The target was an NAD(P)H-binding protein from Cyanophyceae, possibly a single domain of it. The site comprised a stretch of β-sheet with its flanking helices and loops.

Target sequence: MNRESYIFVAGASRGVGREVVKCLRNQQINVKALLRTPDTQPELEGMGVQVVRGDALDIIAVEQAILGPEPISAVISTIGGLPKDGERADYLGNKNLIDAALKAGVEKFILVSSIGSGESVVALP

Starting 64-residue minibinder: SRRFVVVRVEPDGEIVIRVFDDDAEELLAYARRDLEGGEPRAYLFELSRPLRERVADVILELLR

Modelled complex:
């Protein structure tokens, strides 16, 4: 792996994405993260993560983050989950990430997905 | 060649990997169907810490 290449992570502020970032940084792998809000930025930067502020729903922000000067060897999307900002945020954000990764010639794209089911499952507001 | 992968966590906690090598259109079609599949996605962000760690380990293996 090129020591100057980066793993790009969307959804890094919590959940699986945050766990992925921790594991990568523990192995001294360069990480660039797309972060929508500032709440966890100091924690991520404290781990050595290069943070780019932006919303995955904003294709221009996504393109600028992925097509920046750092070569990106893989993109990991973990932005799935409860639809706090709307049910289509997961798809639209993932589409923007995939489109930008393709444009950048990124070698690997990993999408984390889940399927919830059952009548006892309650969609949180 | 490029590798496009979905790591899916099933409701029972099983981790399923689907590989779409060099087929971004099929990855997008899968992602659209998965996200529009009609079931609530309430459990993804509520994964237990051990399960989140297992998913992260799978992802790191896929990066090698």
């Amino acid at each position: 792996m090129n020591r100057e290449s980066y793993i790009f992570v969307a959804g890094a502020s919590r959940g699986v994405g945050r766990e992925v970032v921790k594991c990568l940084r523990n192995q001294q792998i360069n990480v660039k993260a797309l972060l929508r809000t500032p709440d966890t930025q100091p924690e991520l930067e404290g781990m050595g993560v290069q943070v780019v502020r932006g919303d995955a729903l904003d294709i221009i922000a996504v393109e600028q983050a992925i097509l920046g000067p750092e070569p990106i060897s893989a993109v990991i999307s973990t932005i799935g989950g409860l639809p706090k900002d709307g049910e289509r945020a997961d798809y639209l954000g993932n589409k923007n990430l995939i489109d930008a990764a393709l444009k950048a010639g990124v070698e690997k794209f990993i999408l984390v997905s889940s399927i919830g089911s059952g009548e006892s499952v309650v969609a949180l507001p | 060649s490029r590798r496009f992968v979905v790591v899916r966590v099933e409701p029972d906690g099983e981790i399923v990997i689907r590989v779409f090598d060099d087929d971004a259109e099929e990855l997008l079609a899968y992602a659209r169907r998965d996200l529009e599949g009609g079931e609530p996605r309430a459990y993804l962000f509520e994964l237990s810490r051990p399960l989140r760690e297992r998913v992260a380990d799978v992802i790191l293996e896929l990066l090698r």

All structures and changes in binding were computed, and none was checked experimentally. Below, binder residues are spelled out, while three-letter names denote target residues.

## Mutant 1

Valine 6 to isoleucine, valine 7 to glycine, arginine 32 to methionine and arginine 52 to serine were predicted to be very damaging. No reliable complex emerged. Valine 7 had paired with the backbone of Leu111 and Ser113, so flexible glycine may have loosened the binder's strand.

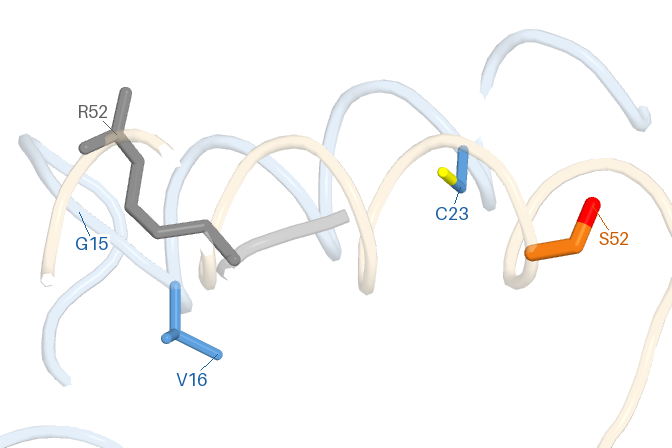
Arginine 52 to serine on the earlier pose near Gly15 and Val16, with old side chains gray, new ones orange and target residues blue. Dashes in these pictures mark polar contacts in a single prediction; the text goes by what most predictions agree on, which may be fewer bonds.

## Mutant 2

With arginine 2 to threonine, glutamate 39 to proline and alanine 42 to aspartate, the modelled interface improved. Arginine 2 had rested on Val106 and Glu107; threonine hydrogen-bonded to the Val106 backbone and touched Lys108, perhaps securing the strand's end. The other positions made little contact. This became the current lead.

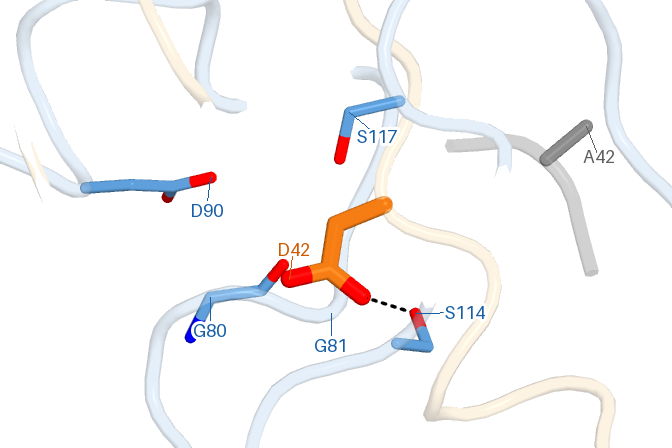
Alanine 42 to aspartate near Ser114 and Ser117, with the old binder on the new pose.

## Mutant 3

Valine 9 to tyrosine, arginine 32 to tyrosine, tyrosine 43 to valine and phenylalanine 45 to glutamate gave a large predicted loss. The binder shifted, and position 9 lost its backbone pairing with Ser113 and Ile115. Position 32 released Tyr91, while the smaller valine 43 only grazed Ser114.

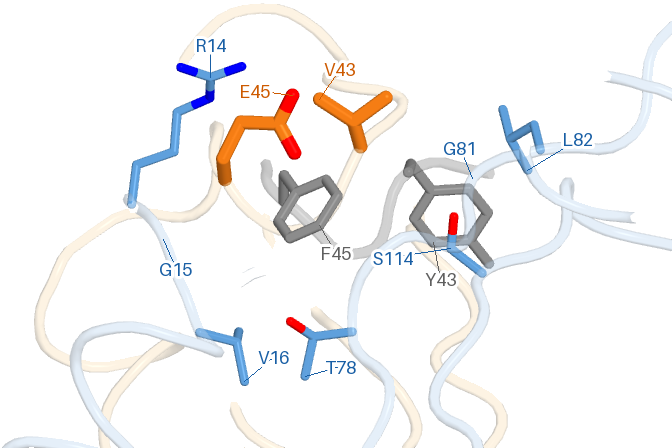
Tyrosine 43 to valine and phenylalanine 45 to glutamate near Arg14 and Ser114.

## Mutant 4

Arginine 8 to lysine, glutamate 10 to phenylalanine, leucine 28 to histidine and leucine 62 to tyrosine made the modelled interaction much weaker. In a displaced pose, histidine lost leucine's packing against Lys95 and Ile98. Tyrosine 62 touched Lys108 but gave up the hydrogen bond to it and the contact with Ile110.

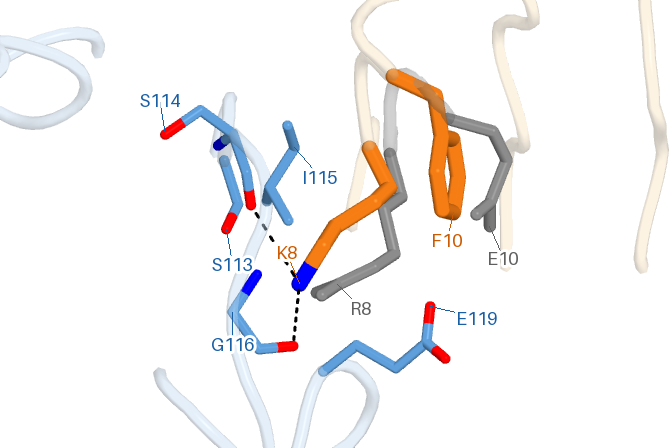
Arginine 8 to lysine and glutamate 10 to phenylalanine near Ser113 and Ile115.

## Mutant 5

The mutant combining leucine 35 to histidine, proline 39 to asparagine and leucine 60 to asparagine was predicted to bind far worse. Its position was uncertain. Leucine 60 had covered Cys23 and Leu24, a nonpolar patch probably ill suited to an amide.

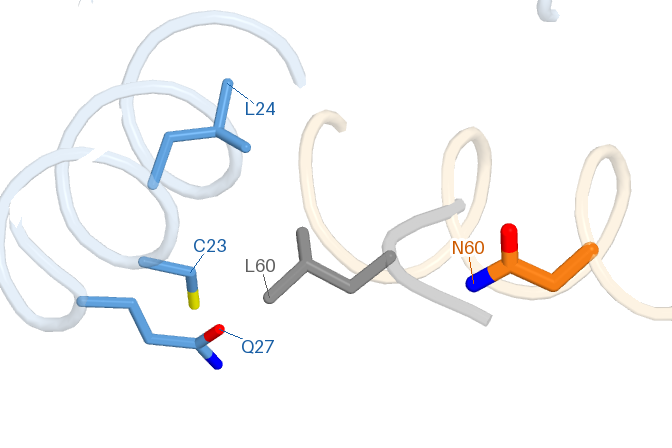
Leucine 60 to asparagine on the earlier pose beside Cys23 and Leu24.

## Mutant 6

After glycine 38 to phenylalanine and tyrosine 43 to phenylalanine, the modelled interface deteriorated sharply. The binder moved, and position 43 left Ser114, Ile115 and Gly116. Position 38 made no lasting contact either way, so the cause could have been the missing hydroxyl or a loop that needed glycine's flexibility.

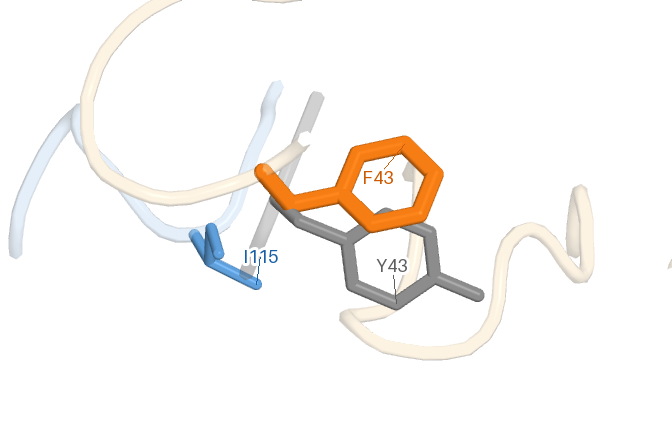
Tyrosine 43 to phenylalanine near Ile115, with the old binder on the new pose.

## Mutant 7

Phenylalanine 4 to leucine, glutamate 10 to aspartate, leucine 27 to isoleucine and leucine 28 to isoleucine produced a large predicted loss. As the pose changed, leucine 4 kept Phe109 but lost Ile98 and Leu102, and both isoleucines left Ile98. Hydrophobicity alone seemed insufficient, possibly because β-branched residues suit helices less well.

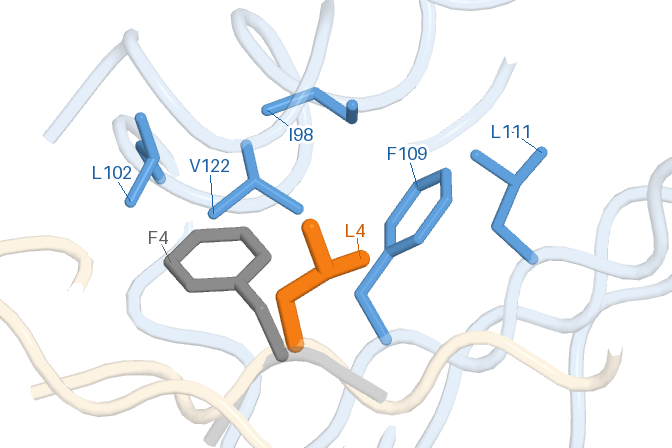
Phenylalanine 4 to leucine near Ile98, Leu102 and Phe109.

## Mutant 8

Aspartate 34 to serine, valine 55 to tryptophan and alanine 56 to methionine were predicted to be damaging. Tryptophan reached beyond Val16 to Val20 and Val112, and methionine added Cys23. However, the binder shifted and position 34 lost its hydrogen bond to Ser113, which may have outweighed the extra packing.

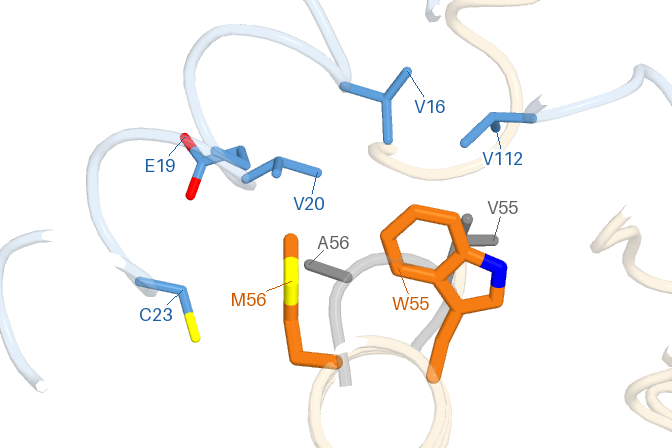
Valine 55 to tryptophan and alanine 56 to methionine near Val16, Val20 and Cys23.

## Mutant 9

Arginine 8 to glutamine and leucine 35 to alanine made the modelled interaction stronger. Glutamine kept Ile115 but left Ser113, while alanine kept Tyr91 and exchanged Asp90 for Glu87. The smaller residues may have made room for tyrosine 30, which now packed against Leu111 and hydrogen-bonded to Ser113. Both mutations were carried forward.

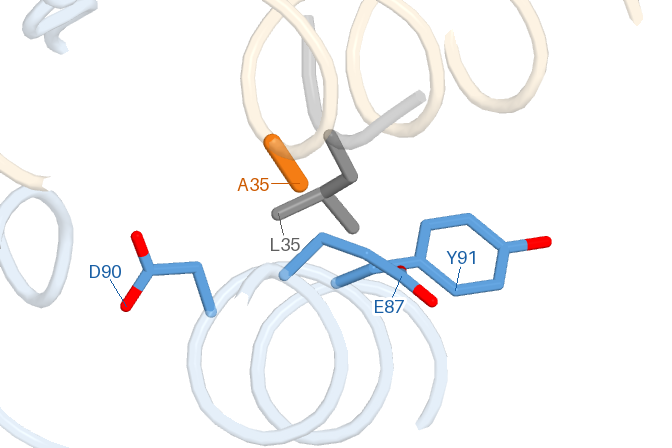
Leucine 35 to alanine near Glu87, Asp90 and Tyr91.

## Mutant 10

Glycine 38 to methionine, phenylalanine 45 to tyrosine and leucine 60 to glutamate were predicted to be severely damaging. No dependable pose was found. Like asparagine earlier, glutamate probably suited Cys23 and Leu24 poorly, although both mutants also altered the loop around position 38.

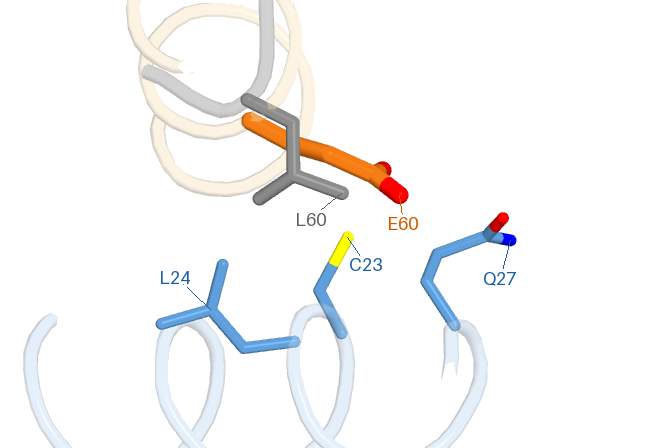
Leucine 60 to glutamate near Cys23, Leu24 and Gln27.

## Mutant 11

With leucine 27 to valine, alanine 31 to isoleucine and isoleucine 59 to phenylalanine, the binder was predicted to bind much worse. It could not be placed reliably. Isoleucine 59 had nestled among Val20, Ile76 and Ile110, where a ring may not fit, and valine may have fallen short of Ile98 and Phe109.

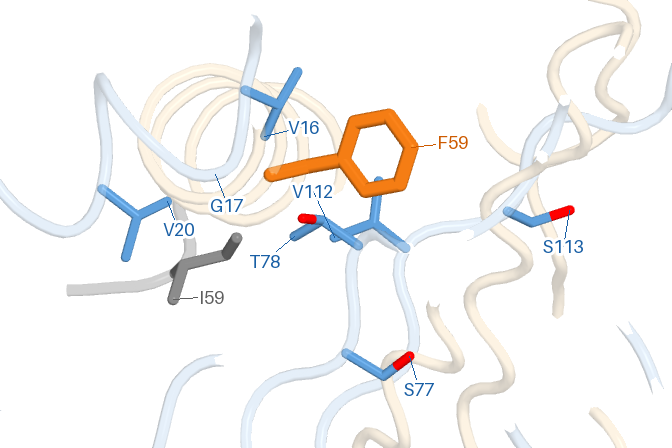
Isoleucine 59 to phenylalanine on the earlier pose near Val20 and Val112.

## Mutant 12

Aspartate 34 to glutamate, glutamate 36 to glutamine and leucine 44 to arginine were predicted to be tolerated. Despite a shift, position 34 retained its hydrogen bond to Ser113. Glutamine removed a like-charge pairing with Glu87, but arginine left Gly80 and Val112 and created another with Arg88. These effects may have cancelled, and the current lead was kept.

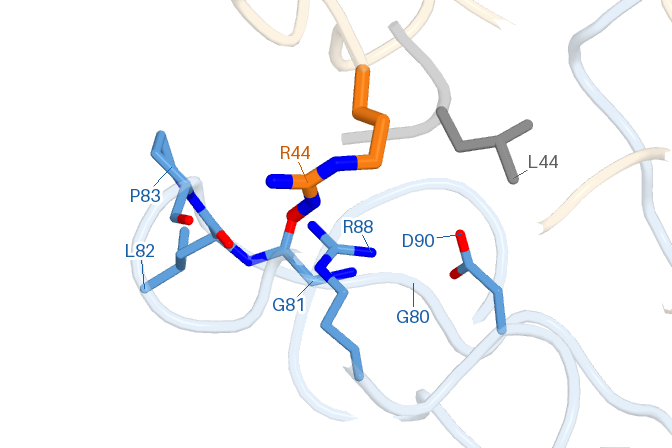
Leucine 44 to arginine near Gly80 and Arg88, with the old binder on the new pose.

## Mutant 13

Glutamine 8 to arginine and arginine 41 to valine brought a predicted loss. The restored arginine touched Ser113 instead of Ile115, and tyrosine 30 lost Leu111, consistent with crowding by the longer side chain. Position 41 lost its faint contacts around Gly81 and could also have contributed.

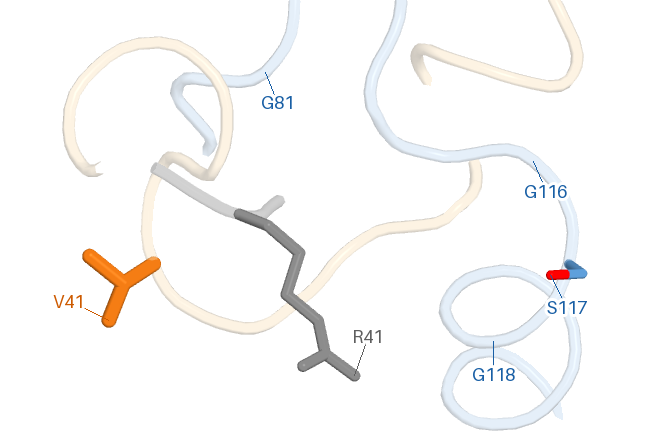
Arginine 41 to valine near Gly81 and Ser117.

## Mutant 14

The modelled interface deteriorated greatly with glutamate 10 to lysine, glutamate 53 to serine, isoleucine 59 to aspartate and leucine 63 to isoleucine. No convincing complex formed. Burying aspartate among Val20, Ile76 and Ile110 probably cost more than was gained by removing the charge that position 53 held near Glu19.

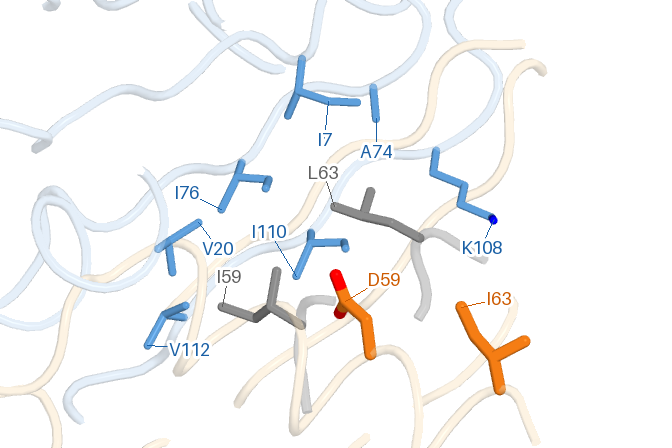
Isoleucine 59 to aspartate and leucine 63 to isoleucine on the earlier pose near Ile7, Ile76 and Ile110.

## Mutant 15

Threonine 2 to leucine, leucine 27 to isoleucine and arginine 52 to asparagine left the modelled interaction far weaker. In the altered pose, leucine 2 packed more widely but lacked the hydrogen bond to Val106, and asparagine no longer reached Glu19. Isoleucine 27 again lost Ile98 and Phe109, suggesting that leucine's shape mattered.

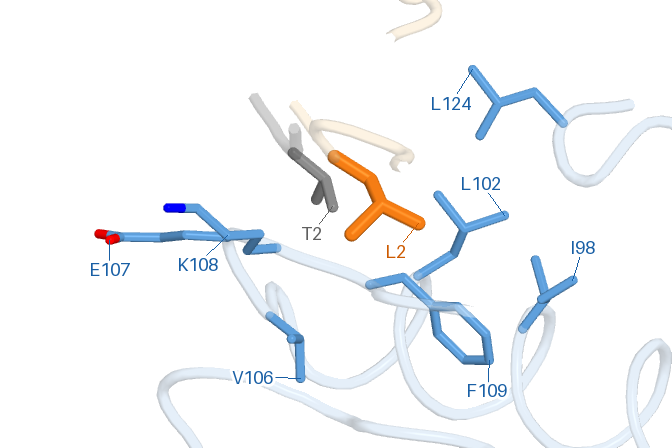
Threonine 2 to leucine near Leu102, Val106 and Phe109.

## Mutant 16

Tyrosine 43 to isoleucine, leucine 44 to valine, leucine 60 to glycine and leucine 63 to aspartate caused a heavy predicted loss. The binding mode was unresolved. Glycine removed the side chain covering Cys23 and Leu24, and aspartate put charge where leucine had met Ile7 and Ile110, both plausibly costly.

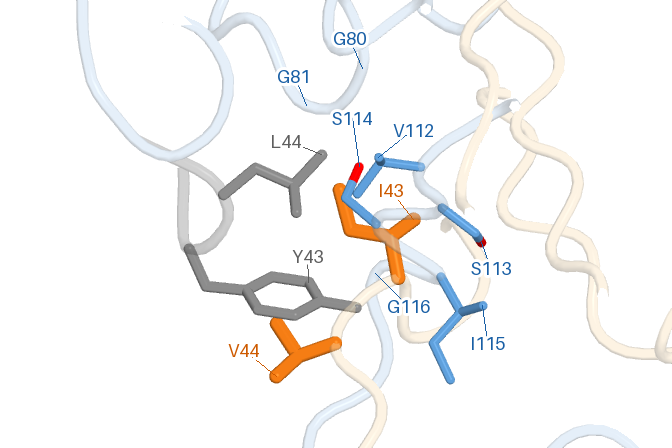
Tyrosine 43 to isoleucine and leucine 44 to valine on the earlier pose near Val112 and Ser114.

## Mutant 17

Valine 6 to tryptophan, leucine 27 to serine, valine 55 to tyrosine and isoleucine 59 to phenylalanine were predicted to be highly damaging. No trustworthy pose resulted. The rings may have overfilled the spaces at Leu111, Val16 and Val20, while serine offered little to Ile98 and Phe109.

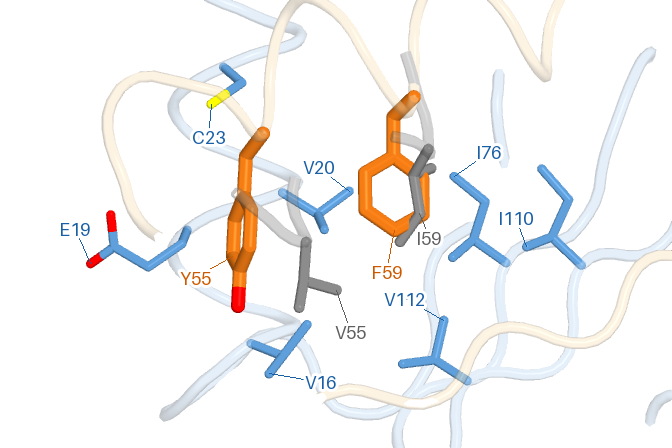
Valine 55 to tyrosine and isoleucine 59 to phenylalanine near Val16, Val20 and Ile76.

## Mutant 18

Arginine 3 to lysine, valine 5 to isoleucine, valine 6 to alanine and leucine 28 to arginine were predicted to be advantageous. Positions 3 and 5 kept their backbone pairing, isoleucine added packing against Ile110, and alanine only brushed Leu111. Arginine 28 left Lys95 but still lay against Ile98 and formed a salt bridge with Asp99, apparently using both its nonpolar stem and charged tip. The mutations' separate shares were unknown, and all were retained.

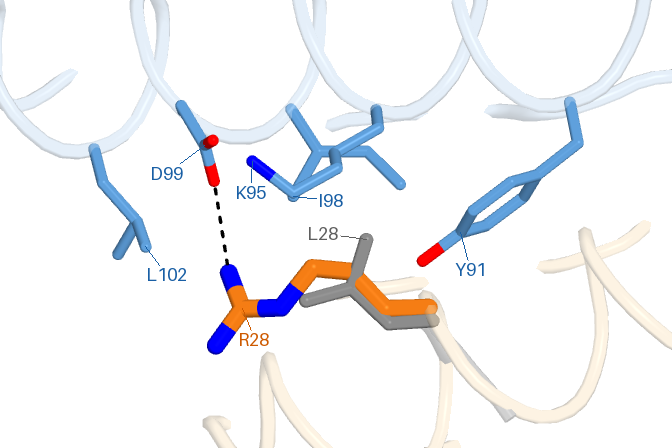
Leucine 28 to arginine near Ile98 and Asp99.

## Preferences of the target

Mutant 18, which inherited the mutations of mutants 2 and 9, was the best design and was predicted to bind far better than the starting one.

Final sequence: STKFIAVQVEPDGEIVIRVFDDDAEELRAYARRDAEGGPPRDYLFELSRPLRERVADVILELLR

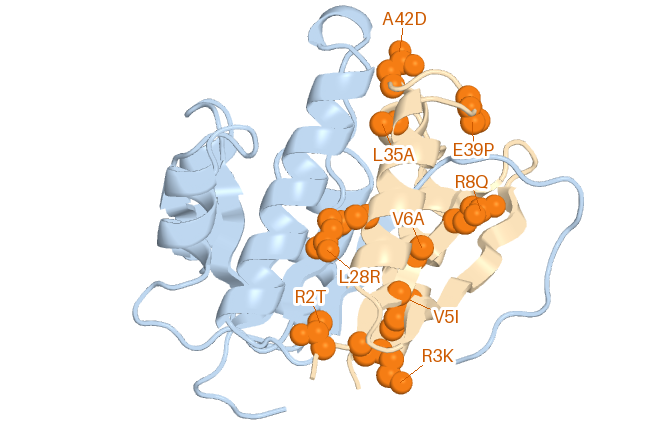
The final complex, with the target pale blue, the binder pale orange and side chains differing from the start as orange spheres.

Although no mutation was tested alone, the predictions favored a strand whose backbone, at positions 3, 5, 7 and 9, paired along Glu107 to Ser113, with threonine 2 hydrogen-bonding to Val106. On one side, they favored phenylalanine 4 and leucine 27 against the nonpolar surface of Ile98, Leu102 and Phe109, with arginine 28 reaching Asp99. On the other, they favored aliphatic residues at positions 59, 60 and 63, covering Val20, Cys23, Leu24, Ile76 and Ile110. Near Ser113, they favored tyrosine 30 and an acidic residue at 34, with glutamine 8 and a small residue at 35.

The predictions argued against glycine within the strand, polar residues at 59, 60 or 63, a ring at 59, β-branched residues at 27, and replacing glycine 38 or tyrosine 43.